A protein surface that mixes prolines and tryptophans with lysines and arginines poses a problem of balance: a binder must cover the rings without stranding the neighboring charges away from water. This site on a Bifidobacterium endonuclease spreads that mixture across loops and helices.

Target sequence: MSNNPRYQHVNRERQRQRWKAQALPCAICGQAIDYTLKAPHPYSFVIDEIIPLKHGGTLTYDNQEPAHWWCNRIKSTHSLTWARHKVHELIQQNKAPQHHNEHTTTPIAPSHWFN

Starting minibinder, 86 residues: MKILTFEELRKLSDEEKAEYREELKDPKAAIDVFKANVAQQKDWGYNVNDKEMFRIYVDALKELINQELGDLGIKFTEEDLEELLQ

Structure prediction before any mutation:
């Protein structure tokens, strides 16, 4: 039912390398991404589809942002705006996964993400 | 059978993965594998104080393992999830 073969036909590794080269922070929580982390680390890098496929989103670069794995899991099929607010609430409630190298306190998401 | 982390599981040959898949049809074996992976996350500072976030993590691990081995159809009971929190 959710096994969509479109994922199998996209050159996902090329897309991942393109995002990794830009070294951008997580588009959902705003914190830096350590691109050396691998699954299943909750802070490992994934590509987020800004508009979920369920809602007509595409697998193209213009519909993508980098994200932490756990933030992407919270977003699920919701909008990026919803996910930003939800993740922000979880962080304020001290419910976010604890990062092992704890000093990734670089930028808190820009305030305009939460308005 | 040997209890493997996700990183070790990904390195198995196709034949080894097929054998491992058969072993994981036993729910106890599946729980032992997830316990090893949860223990690795505690080494990474995973926050186990929030049960809802822990369940999200366990579900994500299940998807990763299913991606490597094929859908095993395993469902964890609430008792299984509580055991994993220990």

Every structure was predicted, and every outcome came from comparing modelled interfaces rather than from measurement. Each mutant was made from, and judged against, the best design so far, called the incumbent.

The first mutant combined Y46V and D50E in a binder loop, where Y46 lay against target P42 and P97, and D50 against target K95. It ranked far lower and could not be placed reliably on the target. Valine may have been too short to bridge the prolines, although the longer acid could also have been responsible.

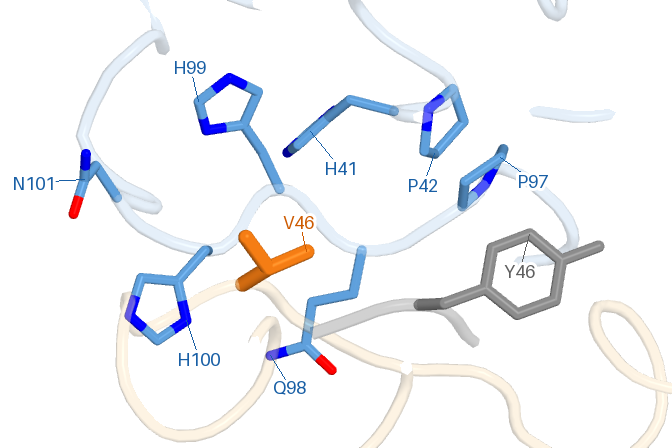
Y46V overlaid on the earlier pose, with the old side chain gray, the new one orange and target residues, including P42 and P97, blue. Each close-up shows one of several predicted models, with close polar atoms joined by dashes; the text counts only contacts that most of the models share.

N47L replaced a loop asparagine that only grazed the target from N94 to Q98. The mutation was predicted to impair binding, and the binder's placement became uncertain. Such faint contacts explained little; perhaps asparagine supported the shape of its own loop.

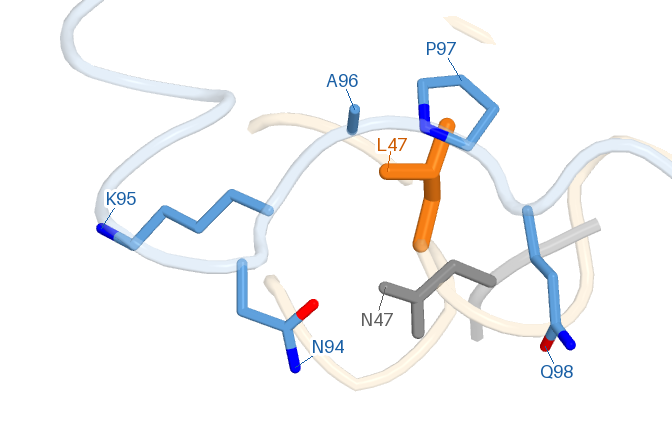
N47L overlaid on the earlier pose beside target N94 to Q98.

W44Y and E63D altered a binder tryptophan resting on target P40 and H41 and a glutamate paired with target R73. The ranking was essentially unchanged, so the incumbent stayed. Y44 retained only the H41 contact and D63 kept the salt bridge, suggesting that a smaller ring and shorter acid were tolerable together.

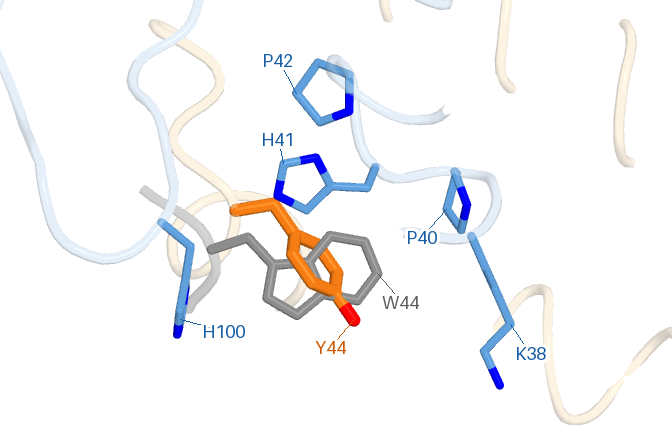
W44Y near target P40, H41 and P42.

N47D and D50S changed the asparagine skimming target N94 to Q98 and the aspartate against target K95. This mutant came out behind in the prediction, with no dependable pose. An acid at position 47 apparently could not stand in for the original arrangement, though neither mutation was tested alone.

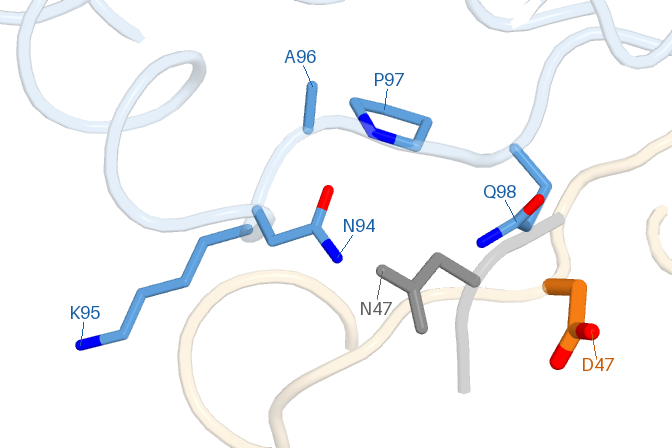
N47D beside target N94 to Q98.

N47H, at the same lightly engaged position, came with L61Y, whose leucine reached from binder helix 4 to target P40. The pair was computed to be unfavorable and left the docking unresolved. Histidine may have disturbed the loop, or tyrosine may have crowded the proline.

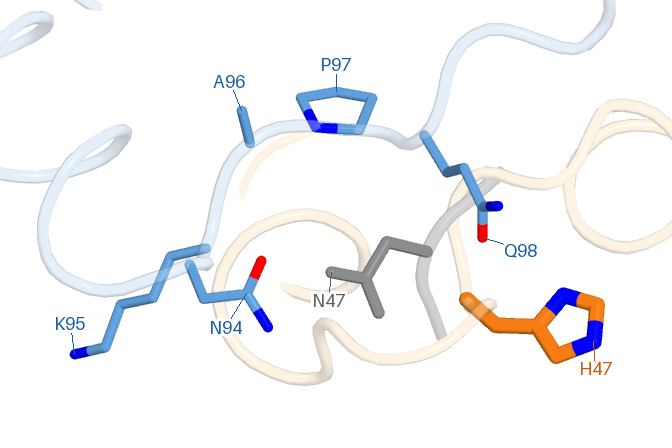
N47H overlaid on the earlier pose near target N94 to Q98.

Y46F removed the hydroxyl from the ring against target P42 and P97, while Q67E charged a helix 4 residue that had no stable partner. The mutant ranked higher and became the incumbent. F46 kept both prolines, E67 remained unengaged, and binder M53 gained target L90. A less polar ring plausibly suited the prolines, but this comparison could not separate the two mutations.

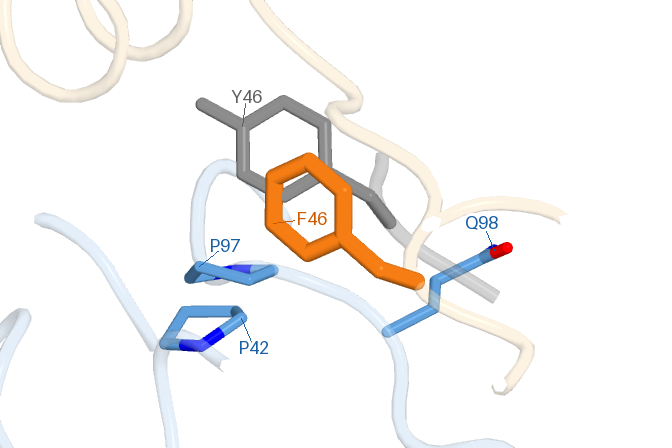
Y46F with target P42, P97 and Q98.

G45T added a branched side chain to a loop glycine that, in the new incumbent, brushed target Q98 and H100. It was predicted to diminish binding. T45 formed a backbone hydrogen bond with Q98 and binder Q41 reached target H41, while binder W44 exchanged target P40 for Y43 and Q98. The added contacts may not have repaid loop strain and the lost proline packing.

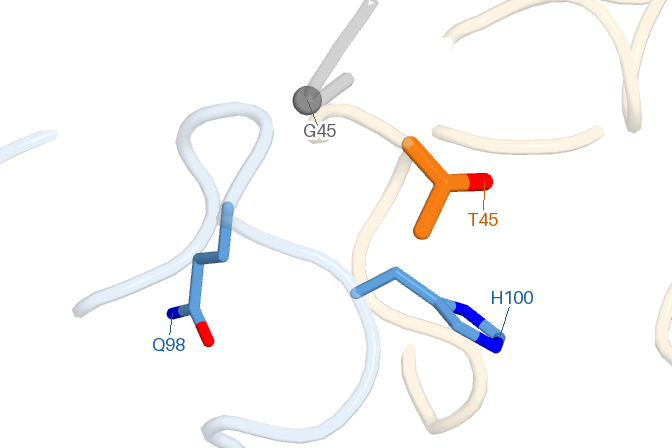
G45T near target Q98 and H100, with the old binder overlaid on the new pose.

F6L exchanged the helix 1 ring covering target A39 and P40 for an aliphatic side chain. It came out far behind, and the prediction yielded no trustworthy complex. Hydrophobicity alone seemed insufficient here; the breadth of phenylalanine probably mattered.

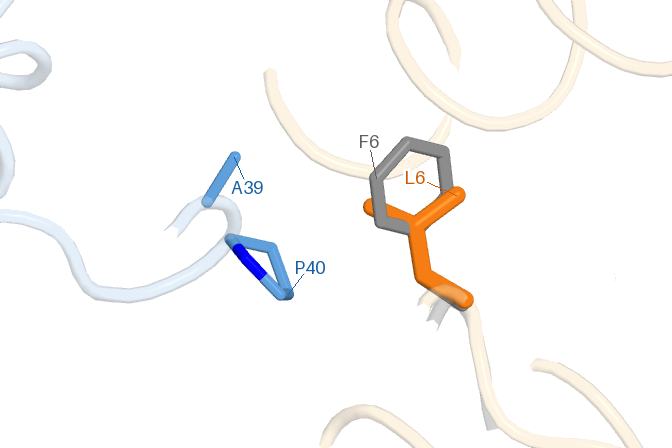
F6L overlaid on the earlier pose at target A39 and P40.

A60G deleted a helix 4 methyl group that pressed against target W69 and R73. It was predicted to improve binding and was carried forward. G60 scarcely reached either residue. Glycine usually destabilizes a helix, so extra room for these large target side chains may have outweighed that cost.

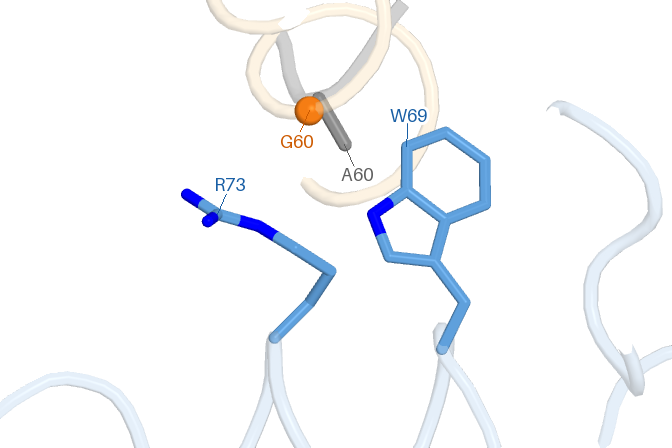
A60G facing target W69 and R73.

L64I moved the branch point of a helix 4 side chain touching target P40 and W69. The mutant ranked lower. I64 kept both partners and added target A39, whose backbone also gained a hydrogen bond from binder R10, while binder F6 lost A39. These contacts offered no clear explanation, though isoleucine generally suits helices less well than leucine.

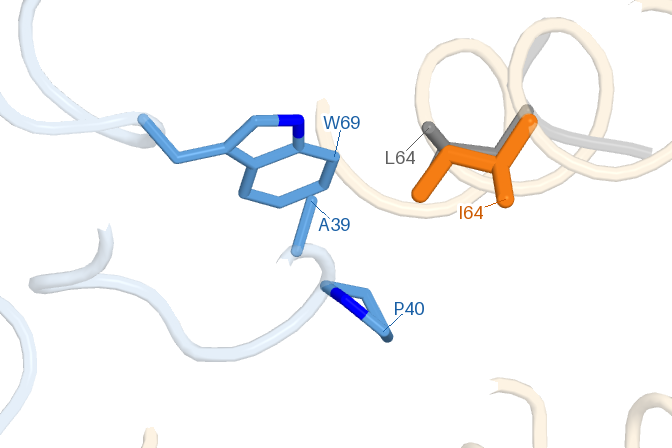
L64I with target A39, P40 and W69.

Q41V and D43G both lay in helix 3. Q41 had hydrogen bonded to the backbone of target P40 and leaned on P42, whereas D43 had only skimmed target H100. The pair was predicted to impair binding. V41 kept the packing without the hydrogen bond, and G43 had no lasting partner. Either the missing bond or a more flexible helix could have been the cause.

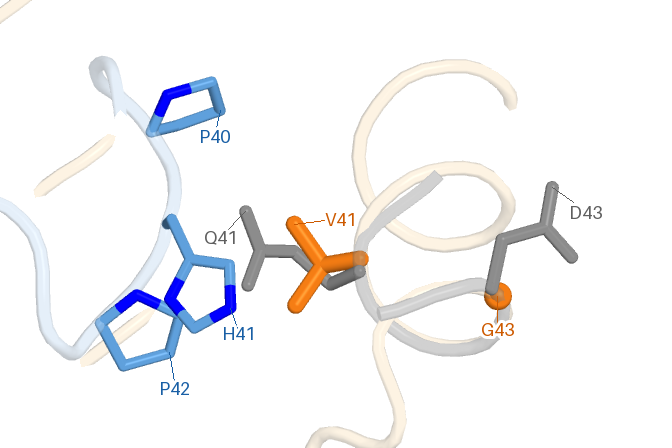
Q41V and D43G with target P40, H41 and P42.

Y57V shrank a helix 4 aromatic that lay against target W69. This mutant ranked far higher and took over as incumbent. V57 hardly touched W69, but binder F46 gained target W70, and binder R10 and D14 formed hydrogen bonds to the target's A39 backbone and N3, respectively. Binder F6 lost target A39, and binder M53 lost target I74. As with A60G, removing bulk opposite W69 probably let the binder settle more favorably.

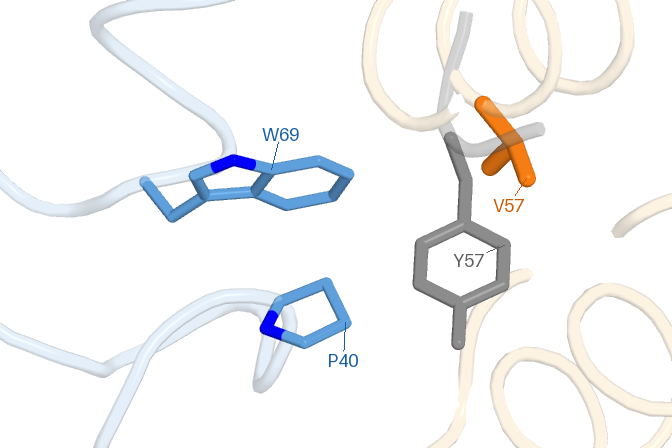
Y57V near target W69 and P40.

F6V and I56F changed the binder ring on target P40 and a helix 4 isoleucine spanning target R73 and I74. Together they were computed to be unfavorable. V6 still met P40, F56 kept only I74, and binder E67 lost a backbone hydrogen bond to target N4. Given F6L, the missing ring was a reasonable suspect, but added bulk at position 56 may have contributed.

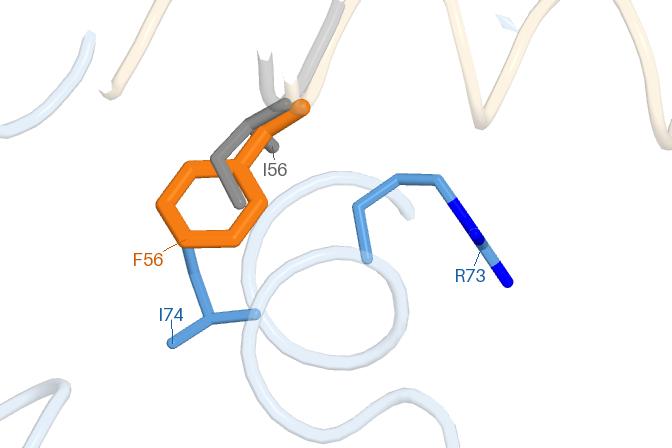
I56F beside target R73 and I74.

D50I put a hydrocarbon in place of the loop aspartate, which by then formed a salt bridge with target K95. It ranked far lower, and no reliable binding arrangement emerged. Loss of the charge pair was a likely reason. The earlier glutamate mutant hinted that length might matter too, although it also carried Y46V.

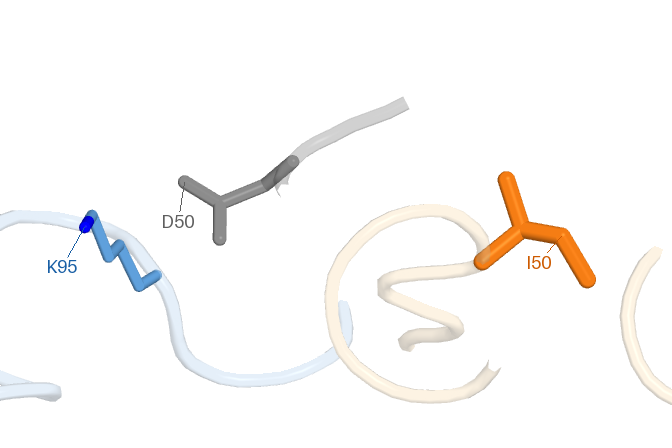
D50I overlaid on the earlier pose beside target K95.

E67Q restored the starting glutamine where glutamate had come to make a backbone hydrogen bond to target N4, along with a hydrogen bond and packing to target Y7. The prediction was about level, and E67 was retained. Q67 simply rested on N4, and binder D14 lost its bond to target N3. The charge seemed dispensable, pointing to Y46F as the likelier source of their joint gain, though the background had since changed.

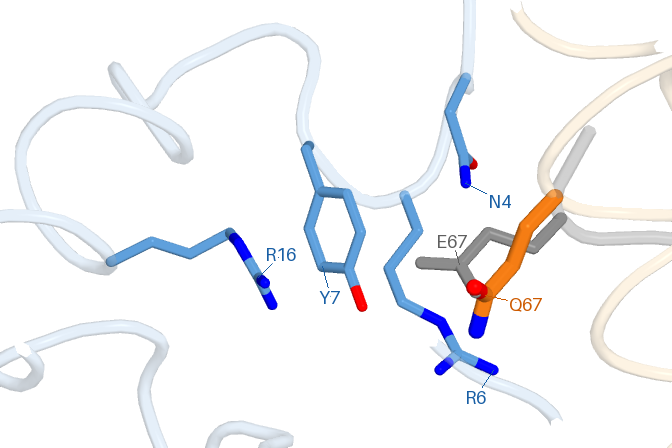
E67Q among target N4, R6, Y7 and R16.

D14N neutralized the helix 2 aspartate hydrogen bonded to target N3. It was computed to be roughly neutral and was not adopted. N14 made only glancing contact with N3, while binder E67 gained a salt bridge to target R16, so one polar interaction may have offset another.

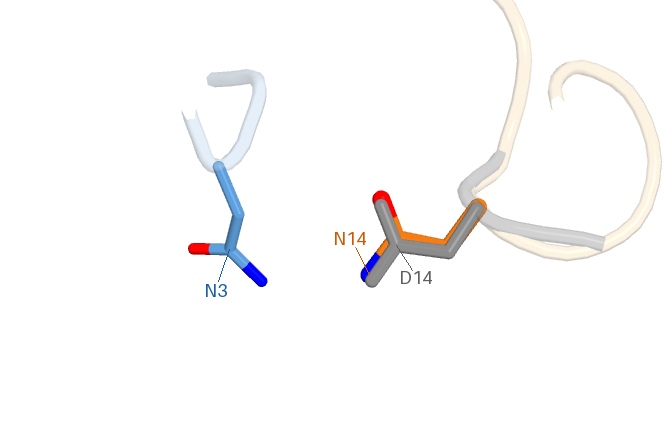
D14N next to target N3.

F6G and G45P removed the binder ring on target P40 and replaced the glycine whose backbone hydrogen bonded to that of target Q98. The mutant was predicted to diminish binding sharply, and its position on the target was unclear. Either mutation might have sufficed: glycine offers no side chain for packing, and proline restricts the backbone and lacks an amide hydrogen.

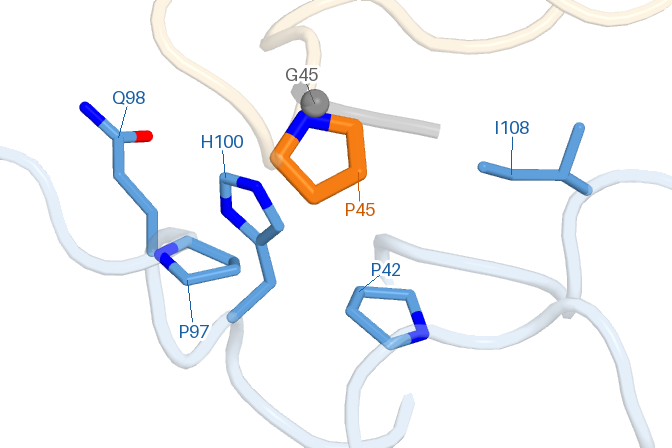
G45P near target P42, P97, Q98 and H100.

W44Y and G60Q altered the tryptophan covering target P40, H41 and P42 and the glycine just within reach of target W69 and R73. The pair came out far behind in the prediction. Y44 kept all three partners, and Q60 pressed on both of its neighbors. Binder F6 and E7 gained target A39 and P40, respectively, but binder R10 and D14 lost their hydrogen bonds and binder L61 left P40. Since W44Y had been tolerated in another pairing, refilling the space at position 60 was the likelier cause.

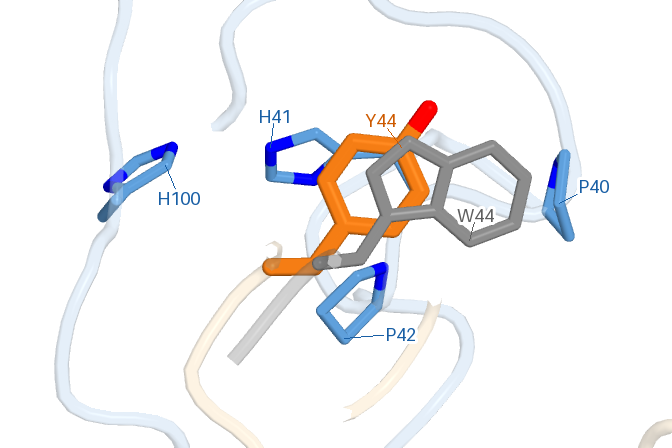
W44Y with target P40, H41, P42 and H100.

The best design overall carried Y46F, Y57V, A60G and Q67E, and ranked far higher than the start, with a confidently predicted interface.

Final sequence: MKILTFEELRKLSDEEKAEYREELKDPKAAIDVFKANVAQQKDWGFNVNDKEMFRIVVDGLKELINEELGDLGIKFTEEDLEELLQ

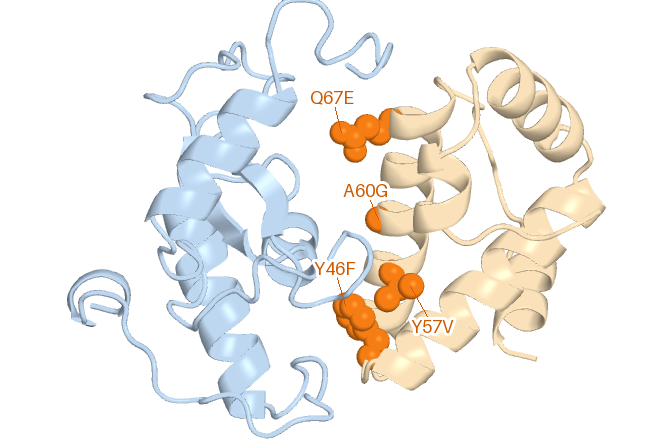
The final complex, with the target pale blue, the binder pale orange and side chains that differ from the start as orange spheres.

The predictions favored a binder that covered the target's prolines with rings: F6 on target P40, W44 across target P40 to P42, and F46 among target P42, W69, W70 and P97. Binder M53, I56, L61 and L64 extended this nonpolar surface, while small side chains were preferred at positions 57 and 60, opposite target W69. The binder loop fared best with glycine at 45, asparagine at 47 and aspartate at 50 to pair with target K95, and glutamine at 41 supplied a hydrogen bond to the target backbone. Positions 14 and 67 accepted either an acid or its amide. The predictions argued against removing the ring at 6, swapping leucine for isoleucine at 64, disturbing the loop's glycine and polar residues, or crowding target W69.